# Reading the interface between a nanobody and SsgA

The nanobody covered a mixed surface on SsgA, a sporulation protein from Streptomyces. Helices presented hydrophobic side chains among charged ones, and beside them a proline-rich loop ran into an acidic tail.

The target sequence: MSALRRQERQDGAVVRTVERELEFELVQPSRPGAPHPVGVPTRLLYRTDEPGSVRLAFHIESGAPVEWVVERDLLIEGVFRPTGEGEVQVWPSRGDGGRPLVCLALDSPFGRAVLCAPMEPVKAWLERTVILVPPAQDPLPPPTSDDDGDEDGDGDGDGPG

The starting nanobody: QVQLVESGGALVQPGGSLRLSCAASGFTSSSNEFRWYRQAPGKEREWVAGIHLRLDIPSYEDSVKGRFTISRDDARNTVYLQMNSLKPEDTAVYYCAKIDLTRVSQRKYYWGQGTQVTVSS

Computed backbone of the complex, before any changes:
Amino acid sequence: MSALRRQERQDGAVVRTVERELEFELVQPSRPGAPHPVGVPTRLLYRTDEPGSVRLAFHIESGAPVEWVVERDLLIEGVFRPTGEGEVQVWPSRGDGGRPLVCLALDSPFGRAVLCAPMEPVKAWLERTVILVPPAQDPLPPPTSDDDGDEDGDGDGDGPG
Amino acid sequence: QVQLVESGGALVQPGGSLRLSCAASGFTSSSNEFRWYRQAPGKEREWVAGIHLRLDIPSYEDSVKGRFTISRDDARNTVYLQMNSLKPEDTAVYYCAKIDLTRVSQRKYYWGQGTQVTVSS
Repeated sequence: MSALRRQERQDGAVVRTVERELEFELVQPSRPGAPHPVGVPTRLLYRTDEPGSVRLAFHIESGAPVEWVVERDLLIEGVFRPTGEGEVQVWPSRGDGGRPLVCLALDSPFGRAVLCAPMEPVKAWLERTVILVPPAQDPLPPPTSDDDGDEDGDGDGDGPG
Repeated sequence: QVQLVESGGALVQPGGSLRLSCAASGFTSSSNEFRWYRQAPGKEREWVAGIHLRLDIPSYEDSVKGRFTISRDDARNTVYLQMNSLKPEDTAVYYCAKIDLTRVSQRKYYWGQGTQVTVSS
């Protein structure tokens, strides 16, 4: 049984997708003082022709959704610990009754928006993307000496061997 | 300093089985993935299998699905590759790799020295 949603042909290759629709809670709108909805219908989309990325489409108002492209690894790590890169920060949190949440901060020219969703459906969707396209199919860098691998390693491990 | 040490490579007959091990030392808990790669003579190194440490999801290259199984022992910081129904085309040097996010979006690759698997009658 396949988890594939649909097949597309692009440049002679089949593109497959993994989608999930769910509601994010808008905790902090990007525009100060604006009324903000509690729930934001959101589409999570993963495409096999963009294997390192995921797309988040937030339907805050009628009309076109606000779309963000986020690194898949960033979102996965953010389910487990606070992590961030430039305009996107992701962290685990807890809501009412201690329910696990995953939260995103999205920085734009208009300000910082914070949105949270139940962790389990986001994690399950990410799991499906990893099953479909494993993260380790990049062309390999050449095998290196320890220089490339441990330059940032204050307190990480032993010195070079 | 981080180290990865593979073991378990051997000469086996077609249809045979081997279990490779990849023992890691000196790593922090920030690693997100172990991967197995292989390189046959005259060919580029190719991905074979991996396990996502955060999600606990194994994944496999199509030609080894159903024959190879990756597993982990967190207490020993070791990843295994059980290889069954081996074929001559599985002959290669097998490398384990560990992939860490040490900064947001920056990946670091750590490699073992490799272990030779030869499938020949």

Nothing was measured in a lab: the structures were computed, and each effect was judged by how a prediction model scored the interface. Each step was applied to the baseline, the best design up to that point. Residues are numbered sequentially along each chain, not by an antibody scheme.

## 1. p.Ser59Met and p.Tyr110Asp

With p.Ser59Met and p.Tyr110Asp, the design scored about level with the baseline, which was kept. In the binding loop CDR2, Ser59 had rested against the target's Pro134; in a shifted pose, the longer methionine also reached Val130 and Pro135. In CDR3, Tyr110 had touched the target's Gly149 and hydrogen-bonded to its backbone, whereas aspartate made no lasting contact. Either a gain offset a loss, or neither change mattered much.

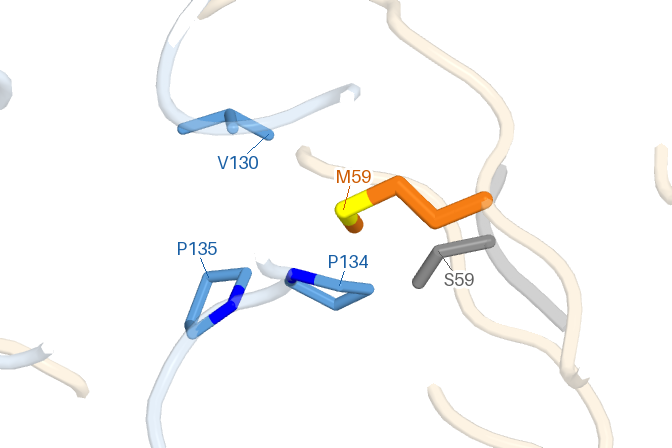
The p.Ser59Met change, with the old side chain in gray, the new one in orange, and target residues Val130, Pro134 and Pro135 in blue. Only one of the repeated predictions is pictured each time, with dashes for its possible hydrogen bonds; a bond that most other predictions lack is treated as absent in the text.

## 2. p.Leu55Asp and p.Tyr110Asn

Predicted affinity fell steeply with p.Leu55Asp and p.Tyr110Asn. Leu55 in CDR2 had nestled among the target's helical residues Ile76, Phe80, Lys123, Glu127 and Val130. The variant could not be placed reliably, so its contacts were unknown. Stripping water from a carboxylate to bury it in that largely nonpolar patch would probably be costly, although replacing Tyr110 may have contributed.

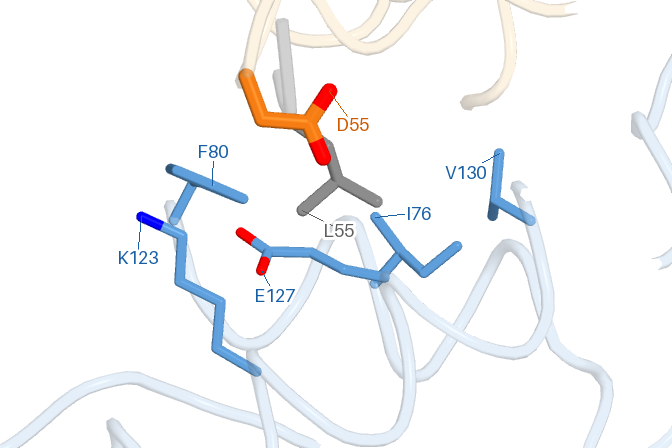
The p.Leu55Asp change, overlaid on the earlier pose, with target residues Ile76, Phe80, Lys123, Glu127 and Val130.

## 3. p.Thr28Arg and p.Arg54Lys

The pair p.Thr28Arg and p.Arg54Lys scored below the baseline. Thr28 in CDR1 had made no stable contact, while Arg54 in CDR2 had formed a salt bridge with the target's Glu77 and leaned on Phe80, close to the like-charged Arg81. Lysine keeps the charge but lacks arginine's flat guanidinium group, which may have suited both the acid and the ring. The new pose was uncertain, and neither change was tested alone.

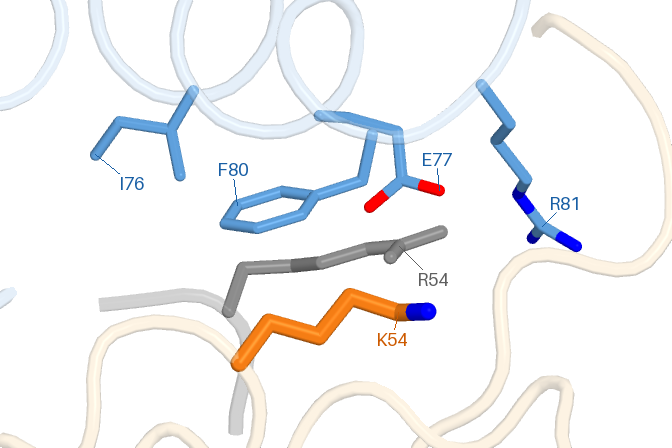
The p.Arg54Lys change with target residues Ile76, Glu77, Phe80 and Arg81.

## 4. p.Ile57Asn

On its own, p.Ile57Asn was predicted to weaken binding greatly. Ile57 in CDR2 had lain against the target's helical Glu127, Val130 and Ile131, and without it the model found no dependable arrangement. Asparagine is similar in size but polar, which suggested that this spot needed a hydrophobic surface.

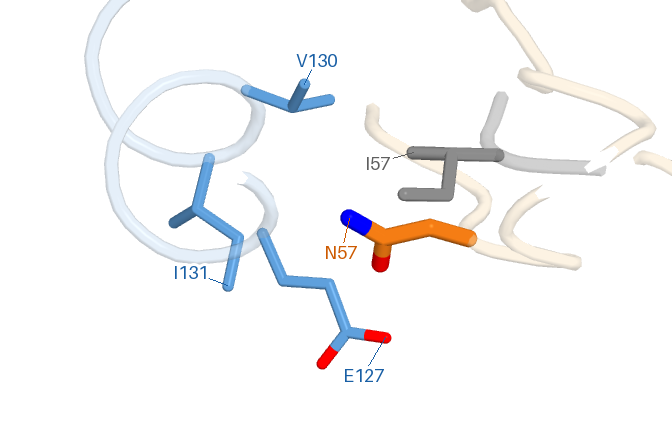
The p.Ile57Asn change with target residues Glu127, Val130 and Ile131.

## 5. p.Arg107Ala and p.Tyr110Phe

The modelled interaction got weaker with p.Arg107Ala and p.Tyr110Phe, both in CDR3. Arg107 had formed salt bridges with the target's Asp73 and Asp138, which alanine cannot do. Phenylalanine kept the ring of Tyr110 but dropped its hydroxyl. The missing charge seemed the likelier cause, though the changes came together and gave no trustworthy pose.

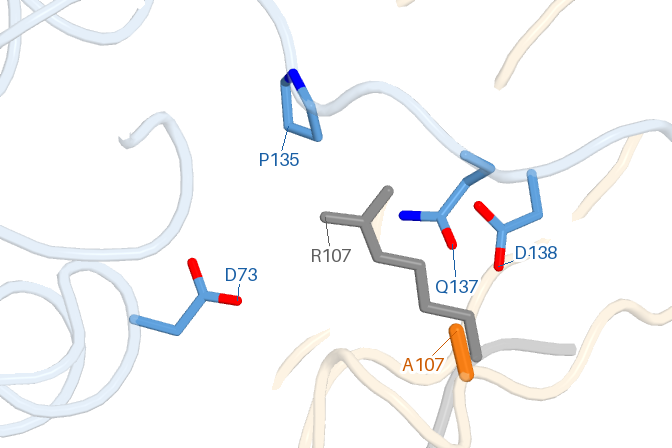
The p.Arg107Ala change with target residues Asp73, Pro135, Gln137 and Asp138.

## 6. p.Arg35Gly and p.Leu55Gly

A variant carrying p.Arg35Gly and p.Leu55Gly scored far below the baseline. Arg35 in CDR1 had only grazed the target's Ala136, whereas Leu55 had filled the patch around the target's Ile76 and Phe80. No convincing complex emerged. Glycine would leave that patch unfilled, and two new glycines might also have loosened the nanobody's backbone.

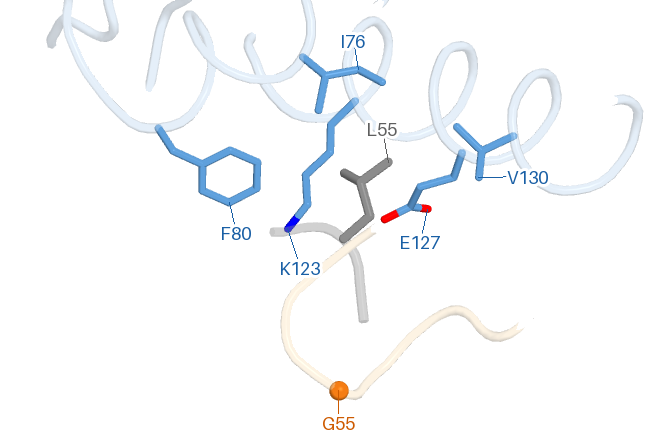
The p.Leu55Gly change, overlaid on the earlier pose, with target residues Ile76, Phe80, Lys123, Glu127 and Val130.

## 7. p.Leu55His

With p.Leu55His alone, the nanobody was predicted to bind much more weakly. This isolated the importance of the CDR2 leucine. The variant's placement was unresolved, but histidine's flat, polar ring was plausibly a poor match for the target's Ile76, Phe80 and Val130. Bulk alone did not appear to be enough.

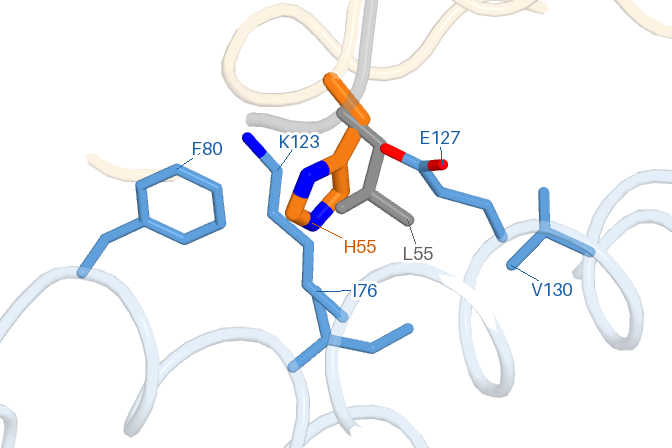
The p.Leu55His change, overlaid on the earlier pose, with target residues Ile76, Phe80, Lys123, Glu127 and Val130.

## 8. p.Leu55Asn

The change p.Leu55Asn made predicted affinity fall sharply. Asparagine branches much as leucine does, but it would offer the helical patch an amide in place of methyl groups. Again the model settled on no clear pose. Aspartate, glycine, histidine and asparagine all lack leucine's branched hydrocarbon, the simplest explanation for their shared result.

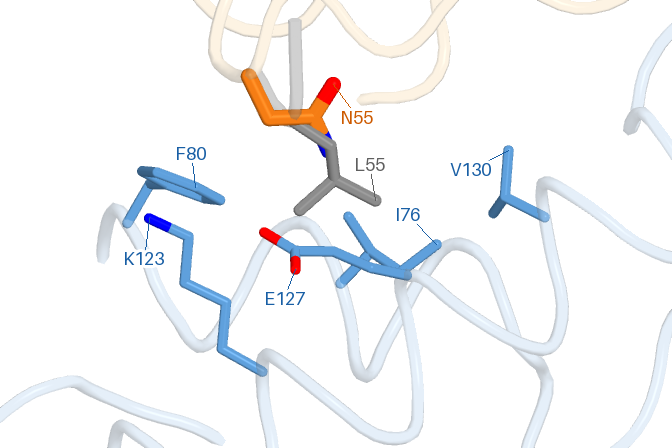
The p.Leu55Asn change, overlaid on the earlier pose, with target residues Ile76, Phe80, Lys123, Glu127 and Val130.

## 9. p.Thr102Lys and p.Arg107Ile

Together, p.Thr102Lys and p.Arg107Ile were predicted to weaken binding. Thr102 in CDR3 had no regular partner, and isoleucine could not reproduce the salt bridges from Arg107 to the target's Asp73 and Asp138. A positive charge elsewhere in the loop apparently did not compensate, although the pose was too uncertain to show where the lysine went.

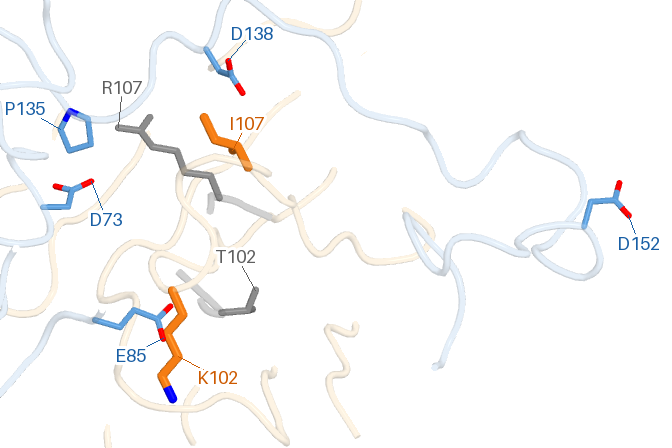
The p.Arg107Ile and p.Thr102Lys changes with target residues Asp73, Glu85, Pro135, Asp138 and Asp152.

## 10. p.Ile57Arg

The modelled interaction got far weaker with p.Ile57Arg. Arginine might in principle have paired with the target's Glu127, but no reliable complex formed. Like asparagine before it, it put a polar group where isoleucine had covered the target's Val130 and Ile131, again pointing to a need for nonpolar packing at this CDR2 position.

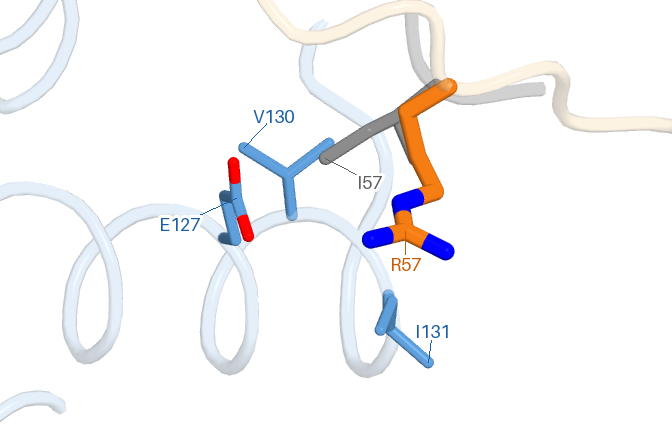
The p.Ile57Arg change with target residues Glu127, Val130 and Ile131.

## 11. p.Glu33Phe and p.Arg107Val

Combining p.Glu33Phe and p.Arg107Val gave a design that scored far below the baseline. Glu33 in CDR1 had rested on the target's Pro135, and valine removed the charge that Arg107 had offered the target's aspartates. The new contacts could not be read with confidence. The drop exceeded those of the earlier Arg107 variants, so the bulky phenylalanine may have added its own penalty.

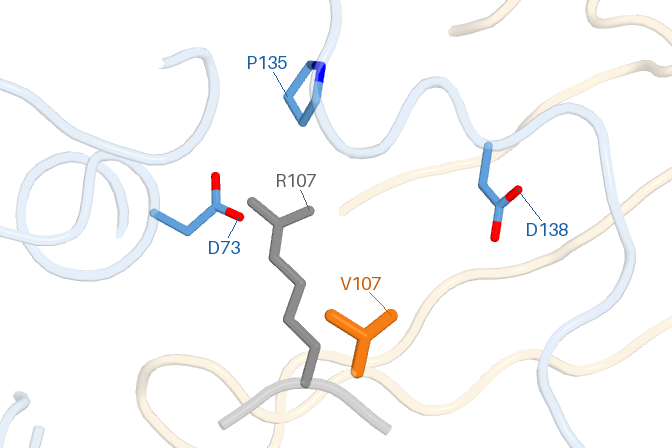
The p.Arg107Val change with target residues Asp73, Pro135 and Asp138.

## 12. p.Ser105Leu and p.Tyr110Arg

With p.Ser105Leu and p.Tyr110Arg, predicted affinity rose sharply, and this variant became the baseline. These CDR3 changes removed hydrogen bonds from Ser105 to the target's Glu85 and from Tyr110 to the target's Gly149 backbone, and neither new side chain held a steady contact. The pose shifted, bringing the binder's Leu101 onto the target's Pro135 and the binder's Thr102 onto the target's Glu77.

Arginine may have been broadly attracted to the acidic tail, or leucine may have repositioned the loop. Direct contacts at the changed positions did not explain the gain, and neither change could be credited alone.

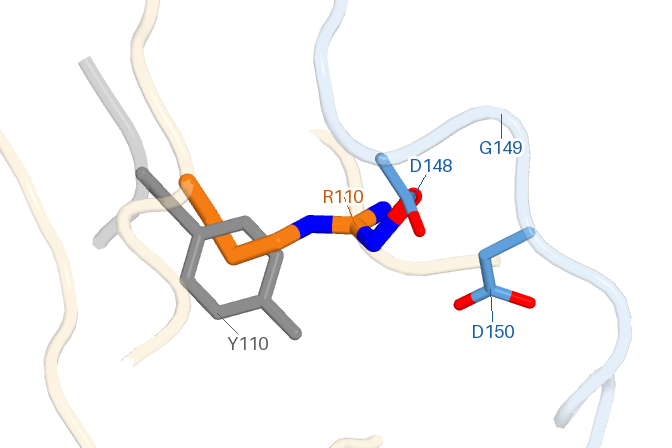
The p.Tyr110Arg change with target residues Asp148, Gly149 and Asp150.

## 13. p.Phe34Met and p.Val104Ser

Adding p.Phe34Met and p.Val104Ser was predicted to strengthen binding, and both were carried forward. Position 34 in CDR1 had no persistent contact before or after. Val104 in CDR3 had been lying against the target's Glu71, while serine only brushed Glu85.

As the pose moved, the binder's Arg35 traded packing on the target's Ala136 for a hydrogen bond to its backbone. The binder's Leu101 left the target's Pro135 and made a backbone hydrogen bond to the target's Arg81. The binder's Leu105 met the target's Leu74, and framework Trp47 lost the target's Ala136. The benefit therefore seemed indirect and could not be divided between the changes.

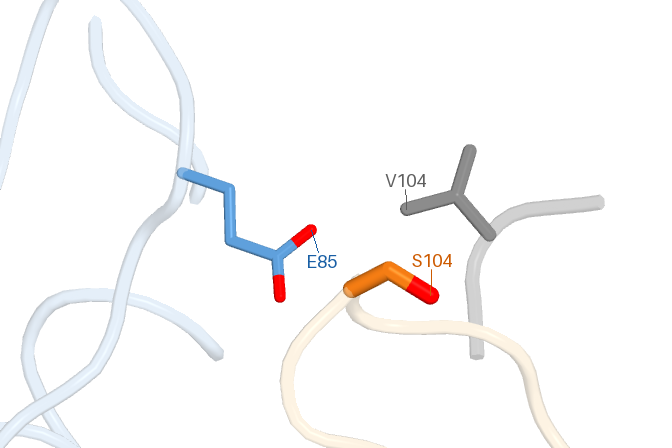
The p.Val104Ser change, with the old binder overlaid on the new pose, beside target residue Glu85.

## 14. p.Asn32Ile

The nanobody with p.Asn32Ile was predicted to bind more tightly and became the baseline. Asn32 in CDR1 had hydrogen-bonded to the target's Glu77, which isoleucine scarcely reached. In the adjusted pose, the binder's Trp47 settled on the target's Pro134 and Ala136, and the binder's Arg35 went from hydrogen bonding back to packing on that alanine. The binder's Glu33 and Tyr37 lost the target's Pro135 and Leu140, respectively. Better seating against the loop may have outweighed these losses, but the contacts gave no clear cause.

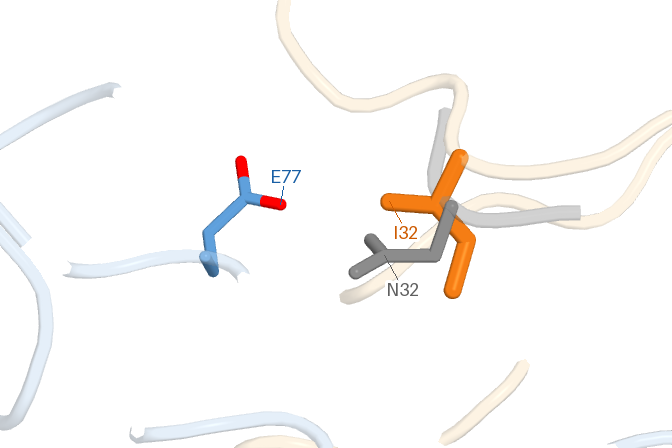
The p.Asn32Ile change with target residue Glu77.

## 15. p.Arg103Gly and p.Arg107Pro

The CDR3 changes p.Arg103Gly and p.Arg107Pro scored far below the baseline and were dropped. Arg103 had lain against the target's Glu85, which glycine hardly touched. Proline lost the salt bridges to the target's Asp73 and Asp138, along with a hydrogen bond to the backbone of Pro135. The pose shifted, and the binder's Arg54 and Leu105 stopped packing against the target's Glu77 and Glu71, respectively. Removing two positive charges from beside an acidic surface probably hurt, and both new residues could have reshaped the loop.

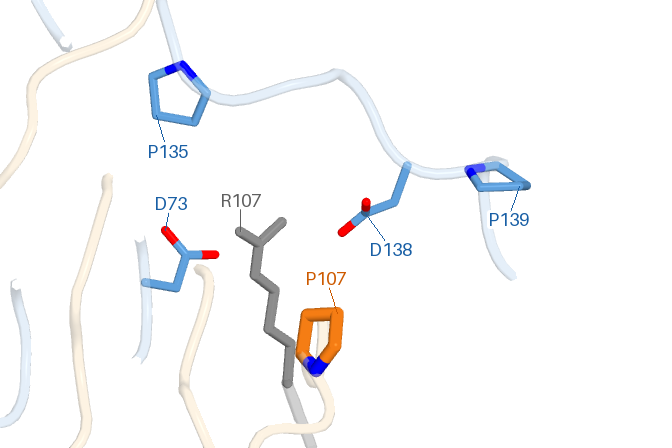
The p.Arg107Pro change with target residues Asp73, Pro135, Asp138 and Pro139.

## 16. p.Thr102Lys and p.Leu105Tyr

After p.Thr102Lys and p.Leu105Tyr, the modelled interaction got much weaker, so the baseline stood. Neither threonine nor lysine at CDR3 position 102 held a contact. Leu105 had touched the target's Glu71 and Leu74; tyrosine kept Leu74 but exchanged Glu71 for Gly84. The pose shifted, and framework Tyr37 regained the target's Leu140. The larger ring may have fitted poorly, but lysine had also appeared in the lower-scoring variant of step 9 and could have shared the blame.

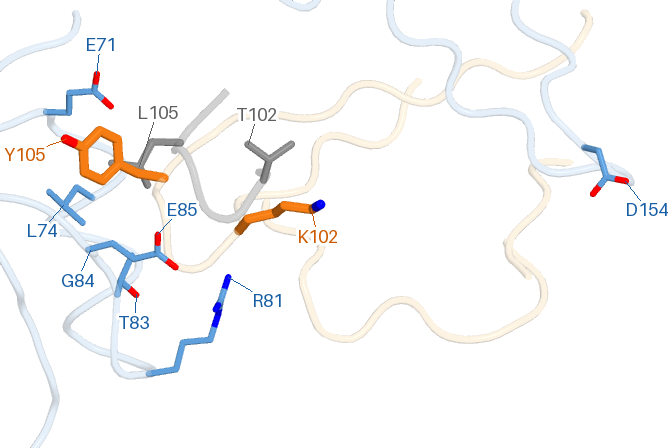
The p.Leu105Tyr and p.Thr102Lys changes with target residues including Glu71, Leu74, Arg81, Gly84 and Glu85.

## What the predictions favored

The best design came from step 14 and scored far above the start. It carried p.Asn32Ile, p.Phe34Met, p.Val104Ser, p.Ser105Leu and p.Tyr110Arg, and its interface was predicted with confidence.

Its sequence: QVQLVESGGALVQPGGSLRLSCAASGFTSSSIEMRWYRQAPGKEREWVAGIHLRLDIPSYEDSVKGRFTISRDDARNTVYLQMNSLKPEDTAVYYCAKIDLTRSLQRKYRWGQGTQVTVSS

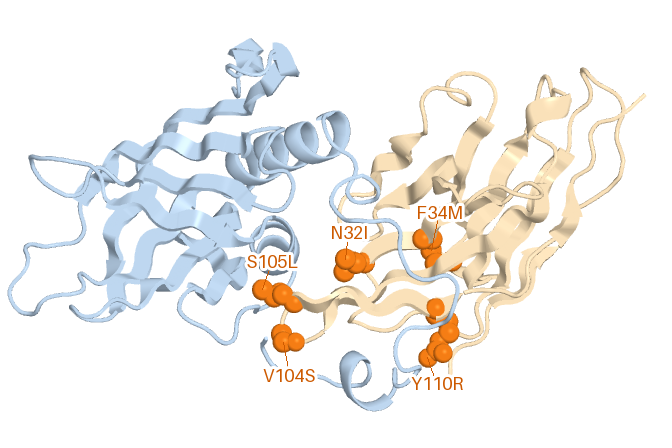
The whole final complex, with the target in pale blue, the binder in pale orange, and side chains that differ from the start as orange spheres.

Most clearly, the predictions favored branched hydrophobic side chains at binder positions 55 and 57, covering the target's helical patch around Ile76, Phe80, Val130 and Ile131. They also favored arginine at binder position 107, bridging the target's Asp73 and Asp138, and more tentatively at position 54, against the target's Glu77 and Phe80. Evidence for both arginines came only from paired changes.

Around this core, the binder's Leu101 lay on the target's Asp73 and Glu77, and its Leu105 on the target's Glu71 and Leu74. Framework residues Tyr37, Arg45, Trp47 and Trp111, with Lys108 and Tyr109 of CDR3, followed the proline-rich loop and tail, though none of these was varied. The binder's Ile32, Met34, Ser104 and Arg110 accompanied higher predicted affinity despite little direct contact, and only Ile32 was tested alone.

The predictions argued against polar or charged residues at binder positions 55 and 57, glycine at 55, and any loss of the positive charge at 107. They also disfavored tyrosine at 105 combined with lysine at 102.